Scientist: The target is a HEPN domain-containing protein from Vibrio: MITPLELLEHSQALYAQPDKNEVVLRNVARNSYYALFHKLGECQGLPNLETKKKDFGSHEVLIQRLRKSDNESYREWGLELSKLKLKRTKADYNLSRRFSDDDARKSIKVTQKIFEAMSSSRQEGIDEQENTNVLFDGCDQTKDESIKPCQPQLKVVK

The starting nanobody is: QVKLEESGGGSVQTGGSLRLTCAASGRTSSFLPMGWFRQAPGKEREFVSGISFLGRRIGYADSVKGRFTISRDNAKNTVDLQMNSLKPEDTAIYYCAAQDFPYPLDRIEEYDYWGQGTQVTVSS

The predicted pose of the binder on its target:
């Protein structure tokens, strides 16, 4: 069993390799995307989609639910996830197109920023030990989502 | 934005042990590699050891492998360096450092945040 955070750290490890080639850069984008996809899948309170789009894959369903949310952060994160999905698609299928170091670096950067934003919705301080009572980063609780919004902010003291 | 504070330095005899601790605070310390560097008098600052956030990547300089162990406690937001079998050539100021993007652990130019340093002195 693995966590979205472990997928992110693996993407970071791939990027940090000496002499990384384009295959590695493409894998960075893949792993960053899946880390972010699974992390955002923890968001609660997402609206249901209209029924006529039953052919959407689960990835597009998540993106659309985020984009249609009343929560501004969720809408922004859904946009970023859709951009990362395009980059992952390029990495997976456009083998003759150049995939740059910058493409990989941006994939990591976006994913890290959103992980940080979701983490800071918790009470700041001691929760690095993954306090299991934190109920995860704001987006994850089931029907009880009113208790822990994915909204980032309490007043976090740095 | 990131603040790093080292502790645990001091003087010991050859063969002794010390444990250094780096406490990190601030926003960008999350999810990022941290490391230890050292600078002996008259020499350039050099890599000692580095560790990723979950500890899946760890690096050591050849000169300390087998004697030093880096570890990380994310609940306390600290990184420790256990230094065993110390030698006079380990005498240096030891600096804690953190990256703001996950680059290779041993590249000094990729560390953006630095502590003030703690003196380690190993006598004959």
């Amino acid at each position: 069993m693995i966590t979205p955070l472990e997928l992110l750290e693996h993407s970071q490890a791939l990027y940090a390799q000496p002499d990384k080639n384009e295959v590695v850069l493409r894998n960075v984008a893949r792993n960053s995307y899946y880390a972010l996809f699974h992390k955002l899948g923890e968001c609660q309170g997402l609206p249901n989609l209209e029924t006529k789009k039953k052919d959407f894959g689960s990835h597009e369903v998540l993106i659309q639910r985020l984009r249609k949310s009343d929560n501004e952060s969720y809408r922004e994160w859904g946009l970023e996830l859709s951009k990362l999905k395009l980059k992952r698609t390029k990495a997976d299928y456009n083998l003759s197109r150049r995939f740059s170091d910058d493409d990989a670096r941006k994939s990591i950067k976006v994913t890290q920023k959103i992980f940080e934003a979701m983490s800071s919705s918790r009470q700041e301080g001691i929760d690095e030990q993954e306090n299991t009572n934190v109920l995860f980063d704001g987006c994850d609780q089931t029907k009880d989502e009113s208790i822990k919004p994915c909204q980032p902010q309490l007043k976090v003291v740095k | 934005q990131v603040k790093l504070e080292e502790s645990g330095g001091g003087s010991v005899q050859t063969g002794g042990s010390l444990r250094l601790t780096c406490a990190a605070s601030g926003r960008t310390s999350s999810f990022l590699p941290m490391g230890w560097f050292r600078q002996a008098p008259g020499k350039e600052r050099e890599f000692v050891s580095g560790i990723s956030f979950l500890g899946r990547r760890i690096g050591y300089a050849d000169s300390v492998k087998g004697r030093f162990t880096i570890s990380r406690d994310n609940a306390k937001n600290t990184v420790d360096l256990q230094m065993n079998s110390l030698k006079p050539e380990d005498t240096a100021i030891y600096y804690c450092a953190a990256q703001d993007f996950p680059y290779p652990l041993d590249r000094i130019e990729e560390y953006d945040y630095w502590g003030q340093g703690t003196q380690v002195t190993v006598s004959s």

All structures and effects of sequence changes discussed here come from computational prediction, not measurement.

Numbering sequentially along each chain, what does p.Pro102Trp/p.Tyr103Val do in the binder's CDR3?

Colleague: It is predicted to be deleterious, so the starting design remains the reference, our best so far. Neither version docks convincingly, leaving no contacts to explain why.

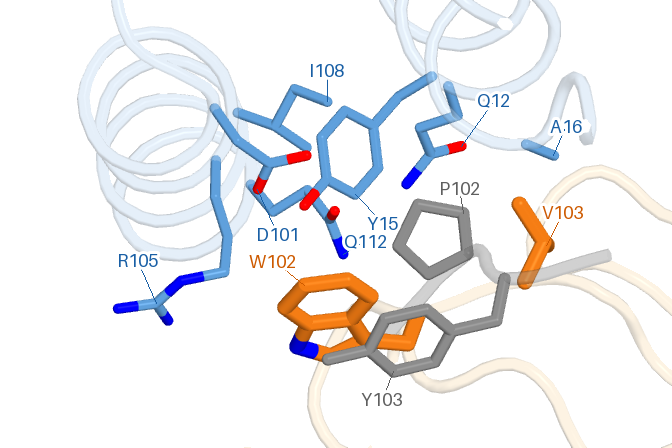
Binder p.Pro102Trp/p.Tyr103Val, with old side chains gray, new ones orange and target residues, including Gln12, Tyr15 and Ile108, blue. Only one of the repeated predictions is pictured each time, with dashes for its possible hydrogen bonds; the description keeps to bonds found in a majority of the models.

Scientist: What about p.Gly55Arg/p.Pro104His, in CDR2 and CDR3?

Colleague: That scores below the reference. Replacing glycine and proline can alter loop shape, but the binder's placement is still too uncertain to interpret.

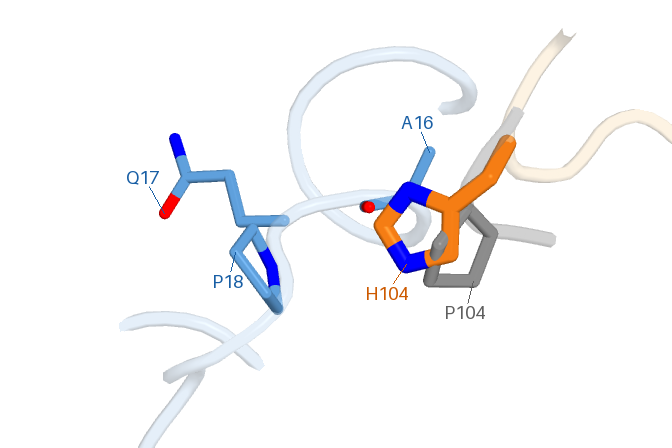
Binder p.Pro104His with target Ala16, Gln17 and Pro18.

Scientist: And p.Gly55Tyr/p.Tyr103Lys?

Colleague: It is predicted to weaken binding. Adding a ring to CDR2 and a positive charge to CDR3 still yields no reliable docking.

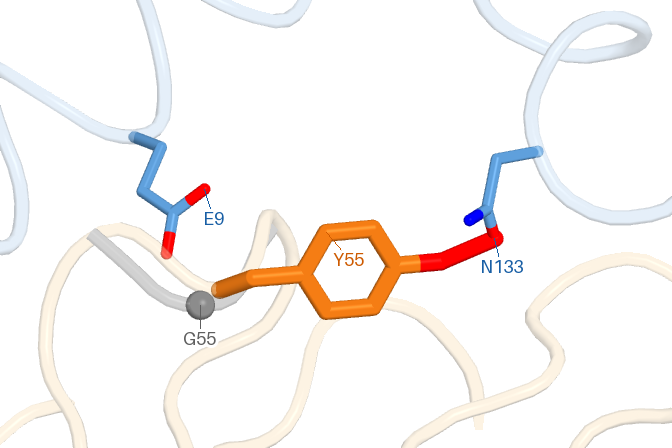
Binder p.Gly55Tyr with target Glu9 and Asn133.

Scientist: How does p.Ser30Gly/p.Pro104Ile fare, in CDR1 and CDR3?

Colleague: It also scores below the reference. Both replacements could loosen their loops, though without a settled pose that is conjecture.

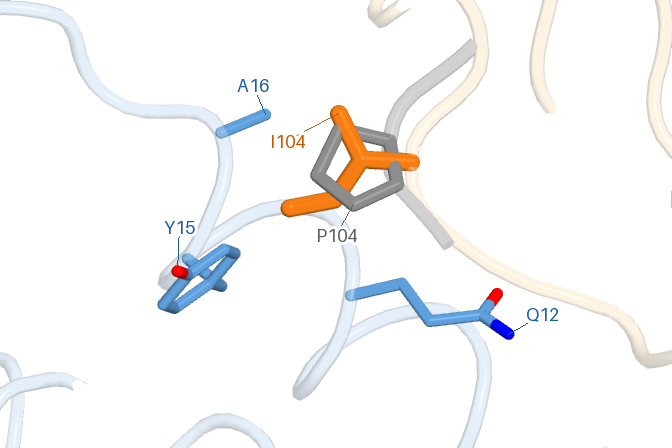
Binder p.Pro104Ile with target Gln12, Tyr15 and Ala16, the old binder overlaid on the new pose.

Scientist: What happens with p.Phe31Tyr/p.Leu105Tyr, in those same loops?

Colleague: The pair is predicted to strengthen binding and becomes the reference. A credible pose emerges, with binder Tyr31 resting against target Leu5, Leu8, Phe115 and Glu116 and making a backbone hydrogen bond to target Gln12. A ring with a polar tip plausibly suits this greasy patch with its acidic edge. Binder Tyr105 has no consistent contact, but this trial cannot separate the two replacements.

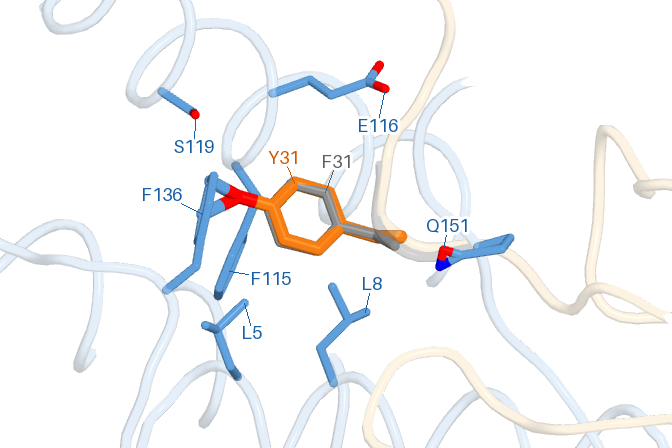
Binder p.Phe31Tyr with target Leu5, Leu8, Phe115 and Glu116, the old binder overlaid on the new pose.

Scientist: And p.Leu32Glu/p.Arg56Lys, in CDR1 and CDR2?

Colleague: That is predicted to be highly damaging, and the docking becomes uncertain again. Binder Leu32 only grazes target Gln12 and Gln112, while binder Arg56 lies against target Glu6 and Glu9, forming a salt bridge with Glu6. Lysine keeps the charge but lacks arginine's broad hydrogen-bonding group, and the new glutamate may suit this acidic surface poorly. Either could be responsible.

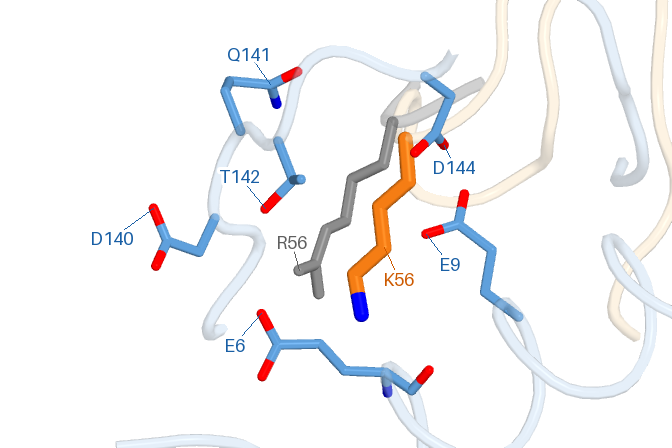
Binder p.Arg56Lys with target Glu6 and Glu9, the variant overlaid on the earlier pose.

Scientist: What does p.Phe53Ala/p.Gly55Ser do within CDR2?

Colleague: It scores far below the reference, with no dependable pose. Binder Phe53 covers target Leu5, Leu8, Glu9 and Gln12, a stretch of helix that alanine is probably too small to span. Serine might also disturb the backbone hydrogen bond from binder Gly55 to target Glu9.

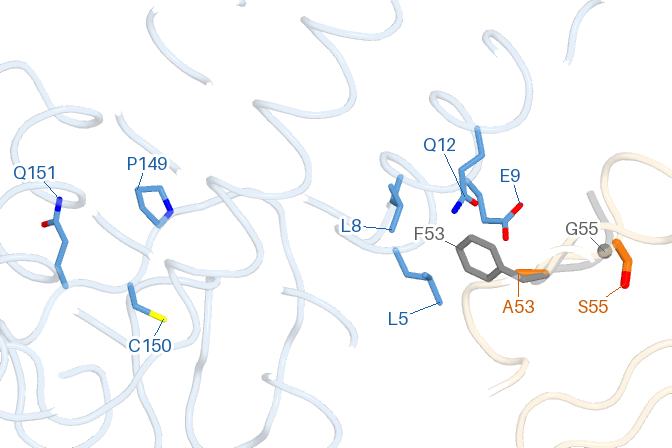
Binder p.Phe53Ala/p.Gly55Ser with target Leu5, Leu8, Glu9 and Gln12.

Scientist: How about p.Arg57Tyr/p.Arg107Asp, in CDR2 and CDR3?

Colleague: This is predicted to be beneficial, and both replacements carry forward. Binder Arg57 meets only target Ala13, whereas tyrosine also lies against target Glu9 and His10, hydrogen-bonding to the histidine. The pose shifts, and binder Arg56 gains a salt bridge and a backbone hydrogen bond to target Glu9. Binder position 107 loses its faint contact with target Pro18. Fuller coverage of the helix may explain the gain, though neither replacement is tested alone.

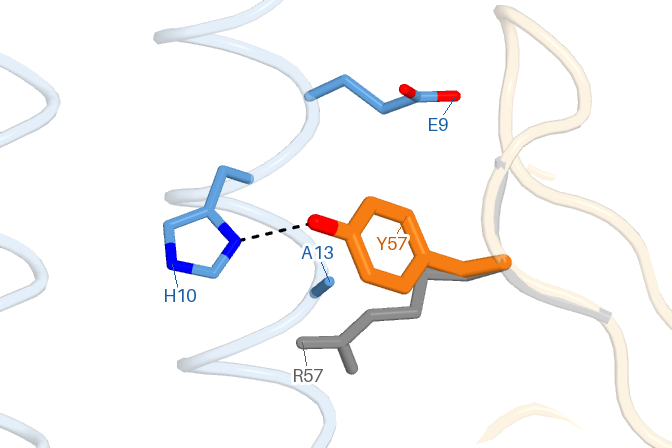
Binder p.Arg57Tyr with target Glu9, His10 and Ala13, the old binder overlaid on the new pose.

Scientist: And p.Glu110Lys, in CDR3?

Colleague: It is predicted to strengthen binding greatly, giving a new reference. The binder repositions, yet neither residue at 110 holds a lasting contact with the target, so contacts don't explain the gain. The charge reversal might alter the loop or complement the target's acidic residues from a distance.

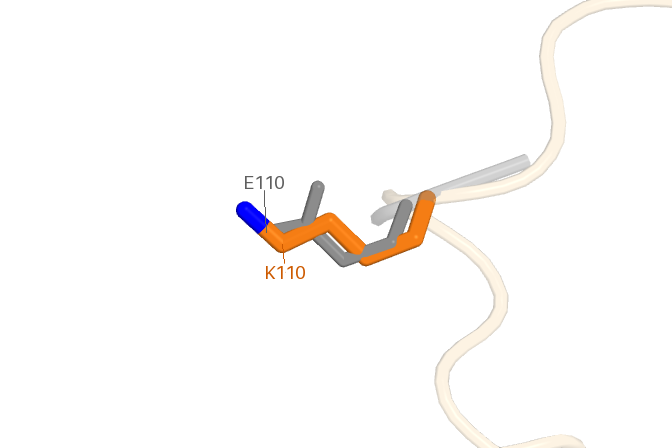
Binder p.Glu110Lys, with no target residue near enough to draw.

Scientist: What does p.Tyr31Glu do?

Colleague: It is predicted to be deleterious. Binder Tyr31 sits against target Leu5, Phe115 and Glu116, with its backbone bond to target Gln12. Glutamate maintains none of this, and the pose moves. A negative charge probably fits poorly beside hydrophobic residues and another glutamate.

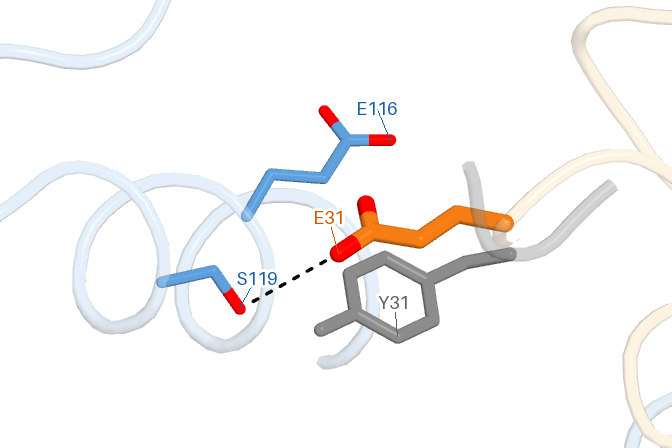
Binder p.Tyr31Glu with target Glu116 and Ser119, the old binder overlaid on the new pose.

Scientist: And the combination p.Tyr31Glu/p.Phe53Asn?

Colleague: That scores far below the reference. With both rings gone, binder Glu31 merely brushes target Leu5, and binder Asn53 skims target Leu5, Glu9 and Gln12. The shifted pose adds a backbone hydrogen bond between binder Asp100 and target Gln112, which doesn't compensate. The drop exceeds that for p.Tyr31Glu alone, suggesting that binder Phe53's packing matters too.

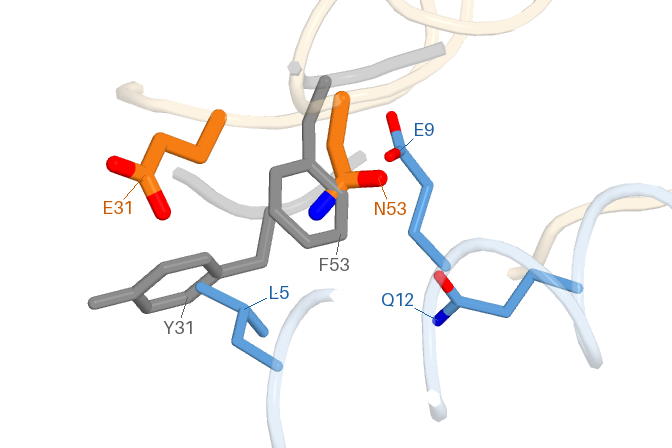
Binder p.Tyr31Glu/p.Phe53Asn with target Leu5, Glu9 and Gln12, the old binder overlaid on the new pose.

Scientist: What about p.Tyr31Pro/p.Phe101Ile?

Colleague: Binding is predicted to weaken sharply. The pose changes, and proline loses binder Tyr31's contacts. In CDR3, Phe101 nestles against target Tyr15, Arg105, Ile108 and Lys109, whereas isoleucine only just reaches target Lys109 and Gln112. Both rings seem to supply broad packing surfaces, though their shares of the loss are unknown.

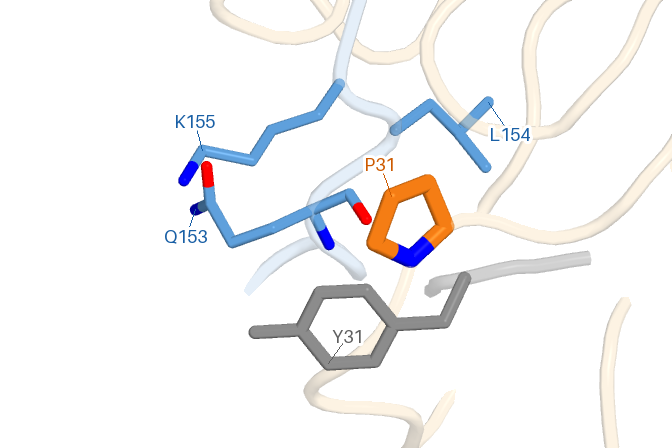
Binder p.Tyr31Pro with target Gln153, Leu154 and Lys155, the old binder overlaid on the new pose.

Scientist: How does p.Pro102Ile/p.Pro104Ser fare?

Colleague: It is predicted to be damaging. Binder position 102 keeps target Gln12 but trades target Ile108 for Ala16, on which binder position 104 loosens its hold. As the pose shifts, binder Tyr103 moves from target Tyr15 to Arg105, and binder Tyr31 loses its backbone hydrogen bond. The rigid prolines may keep CDR3 in a shape that fits.

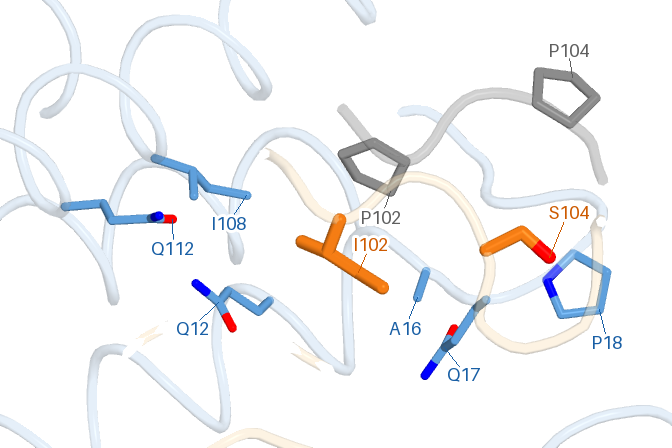
Binder p.Pro102Ile/p.Pro104Ser with target Gln12, Ala16 and Ile108.

Scientist: What if p.Tyr57Arg/p.Tyr105Leu restores two starting residues?

Colleague: The design scores far below the reference. Binder Arg57 keeps target Ala13 but loses Glu9 and His10, while binder position 105 gives up a glancing contact with target Ala16. In the altered pose, target Glu9 also loses its packing with binder Ser52 and its backbone bonds with binder Gly55 and Arg56. Tyrosine at 57 may help seat all of CDR2, although this trial doesn't isolate it.

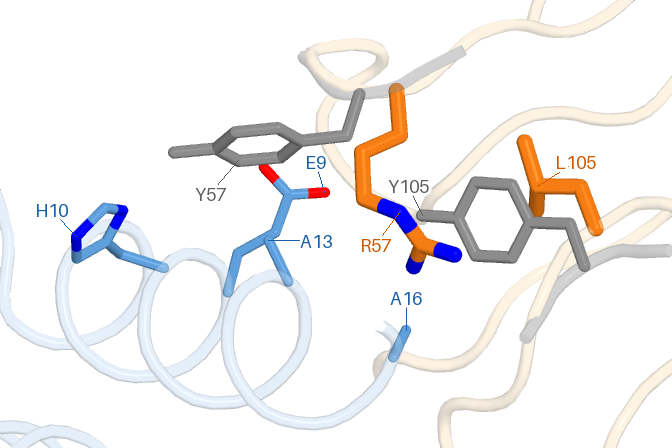
Binder p.Tyr57Arg/p.Tyr105Leu with target Glu9, His10, Ala13 and Ala16.

Scientist: And p.Phe53Met/p.Tyr57Asn?

Colleague: That is predicted to be strongly deleterious. Methionine reaches the same target residues as phenylalanine, but asparagine retains only target Ala13. The binder shifts, and its Tyr31 loses the backbone bond to target Gln12. The contacts point toward asparagine being too short, though flexible methionine may also pack less well than a ring.

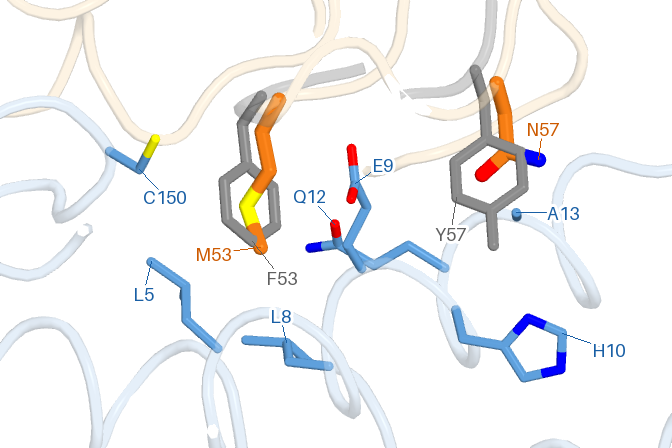
Binder p.Phe53Met/p.Tyr57Asn with target Leu5, Leu8, Glu9, His10 and Ala13.

Scientist: What does p.Arg27Ser do in CDR1?

Colleague: It is predicted to be neutral, and the reference keeps Arg27. Neither side chain engages the target consistently, which probably explains the tolerance.

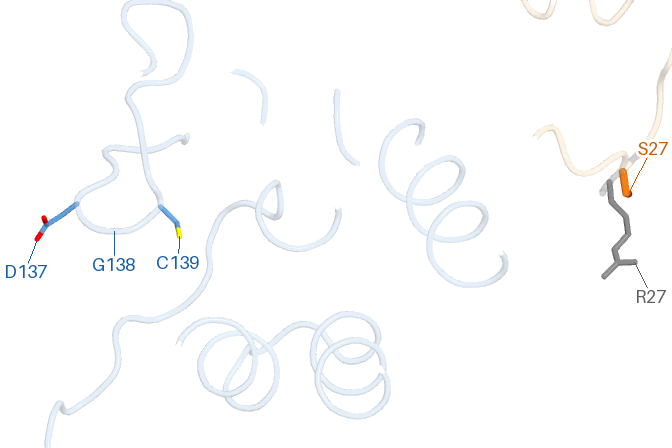
Binder p.Arg27Ser with target Asp137, Gly138 and Cys139.

Scientist: How about p.Arg56Asn/p.Pro104Leu?

Colleague: It is predicted to weaken binding markedly, leaving no trustworthy pose. Neutral asparagine cannot reproduce binder Arg56's salt bridges to target Glu6 and Glu9, and leucine may reshape the loop where binder Pro104 meets target Ala16. Both could contribute.

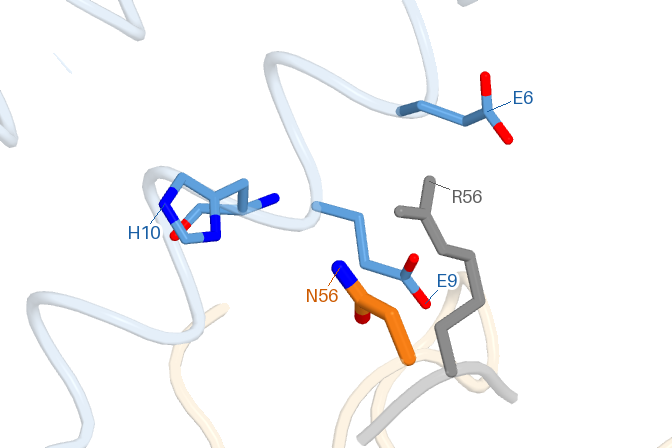
Binder p.Arg56Asn with target Glu6, Glu9 and His10, the variant overlaid on the earlier pose.

Scientist: Which design comes out best overall?

Colleague: The one carrying p.Phe31Tyr/p.Arg57Tyr/p.Leu105Tyr/p.Arg107Asp/p.Glu110Lys, which scores far above the start and has a confidently predicted interface: QVKLEESGGGSVQTGGSLRLTCAASGRTSSYLPMGWFRQAPGKEREFVSGISFLGRYIGYADSVKGRFTISRDNAKNTVDLQMNSLKPEDTAIYYCAAQDFPYPYDDIEKYDYWGQGTQVTVSS

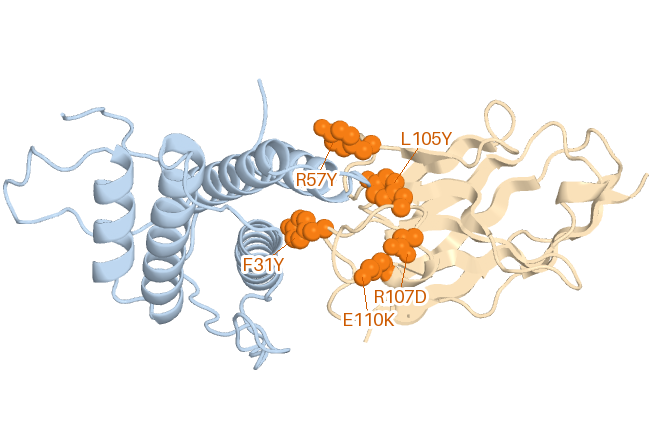
The final complex, with the target pale blue, the binder pale orange and side chains that differ from the start as orange spheres.

Scientist: So what does this target want from a binder?

Colleague: The predictions favor aromatic side chains spread across its helices: binder Tyr31 and Phe53 on the hydrophobic patch around target Leu5, binder Tyr57 beside target His10, and binder Phe101 against target Tyr15 and Ile108. They also favor a CDR2 that surrounds target Glu9, using hydrogen bonds from binder Ser52 and the backbone of 54 to 56, with binder Arg56 pairing with target Glu6 and Glu9.

In CDR3, they favor prolines at 102 and 104 flanking Tyr103, and lysine over glutamate at 110 despite its lack of steady contact. They disfavor glutamate at binder position 31 and, on the evidence of paired replacements, exchanging the interface rings for smaller or charged side chains or giving up Arg56.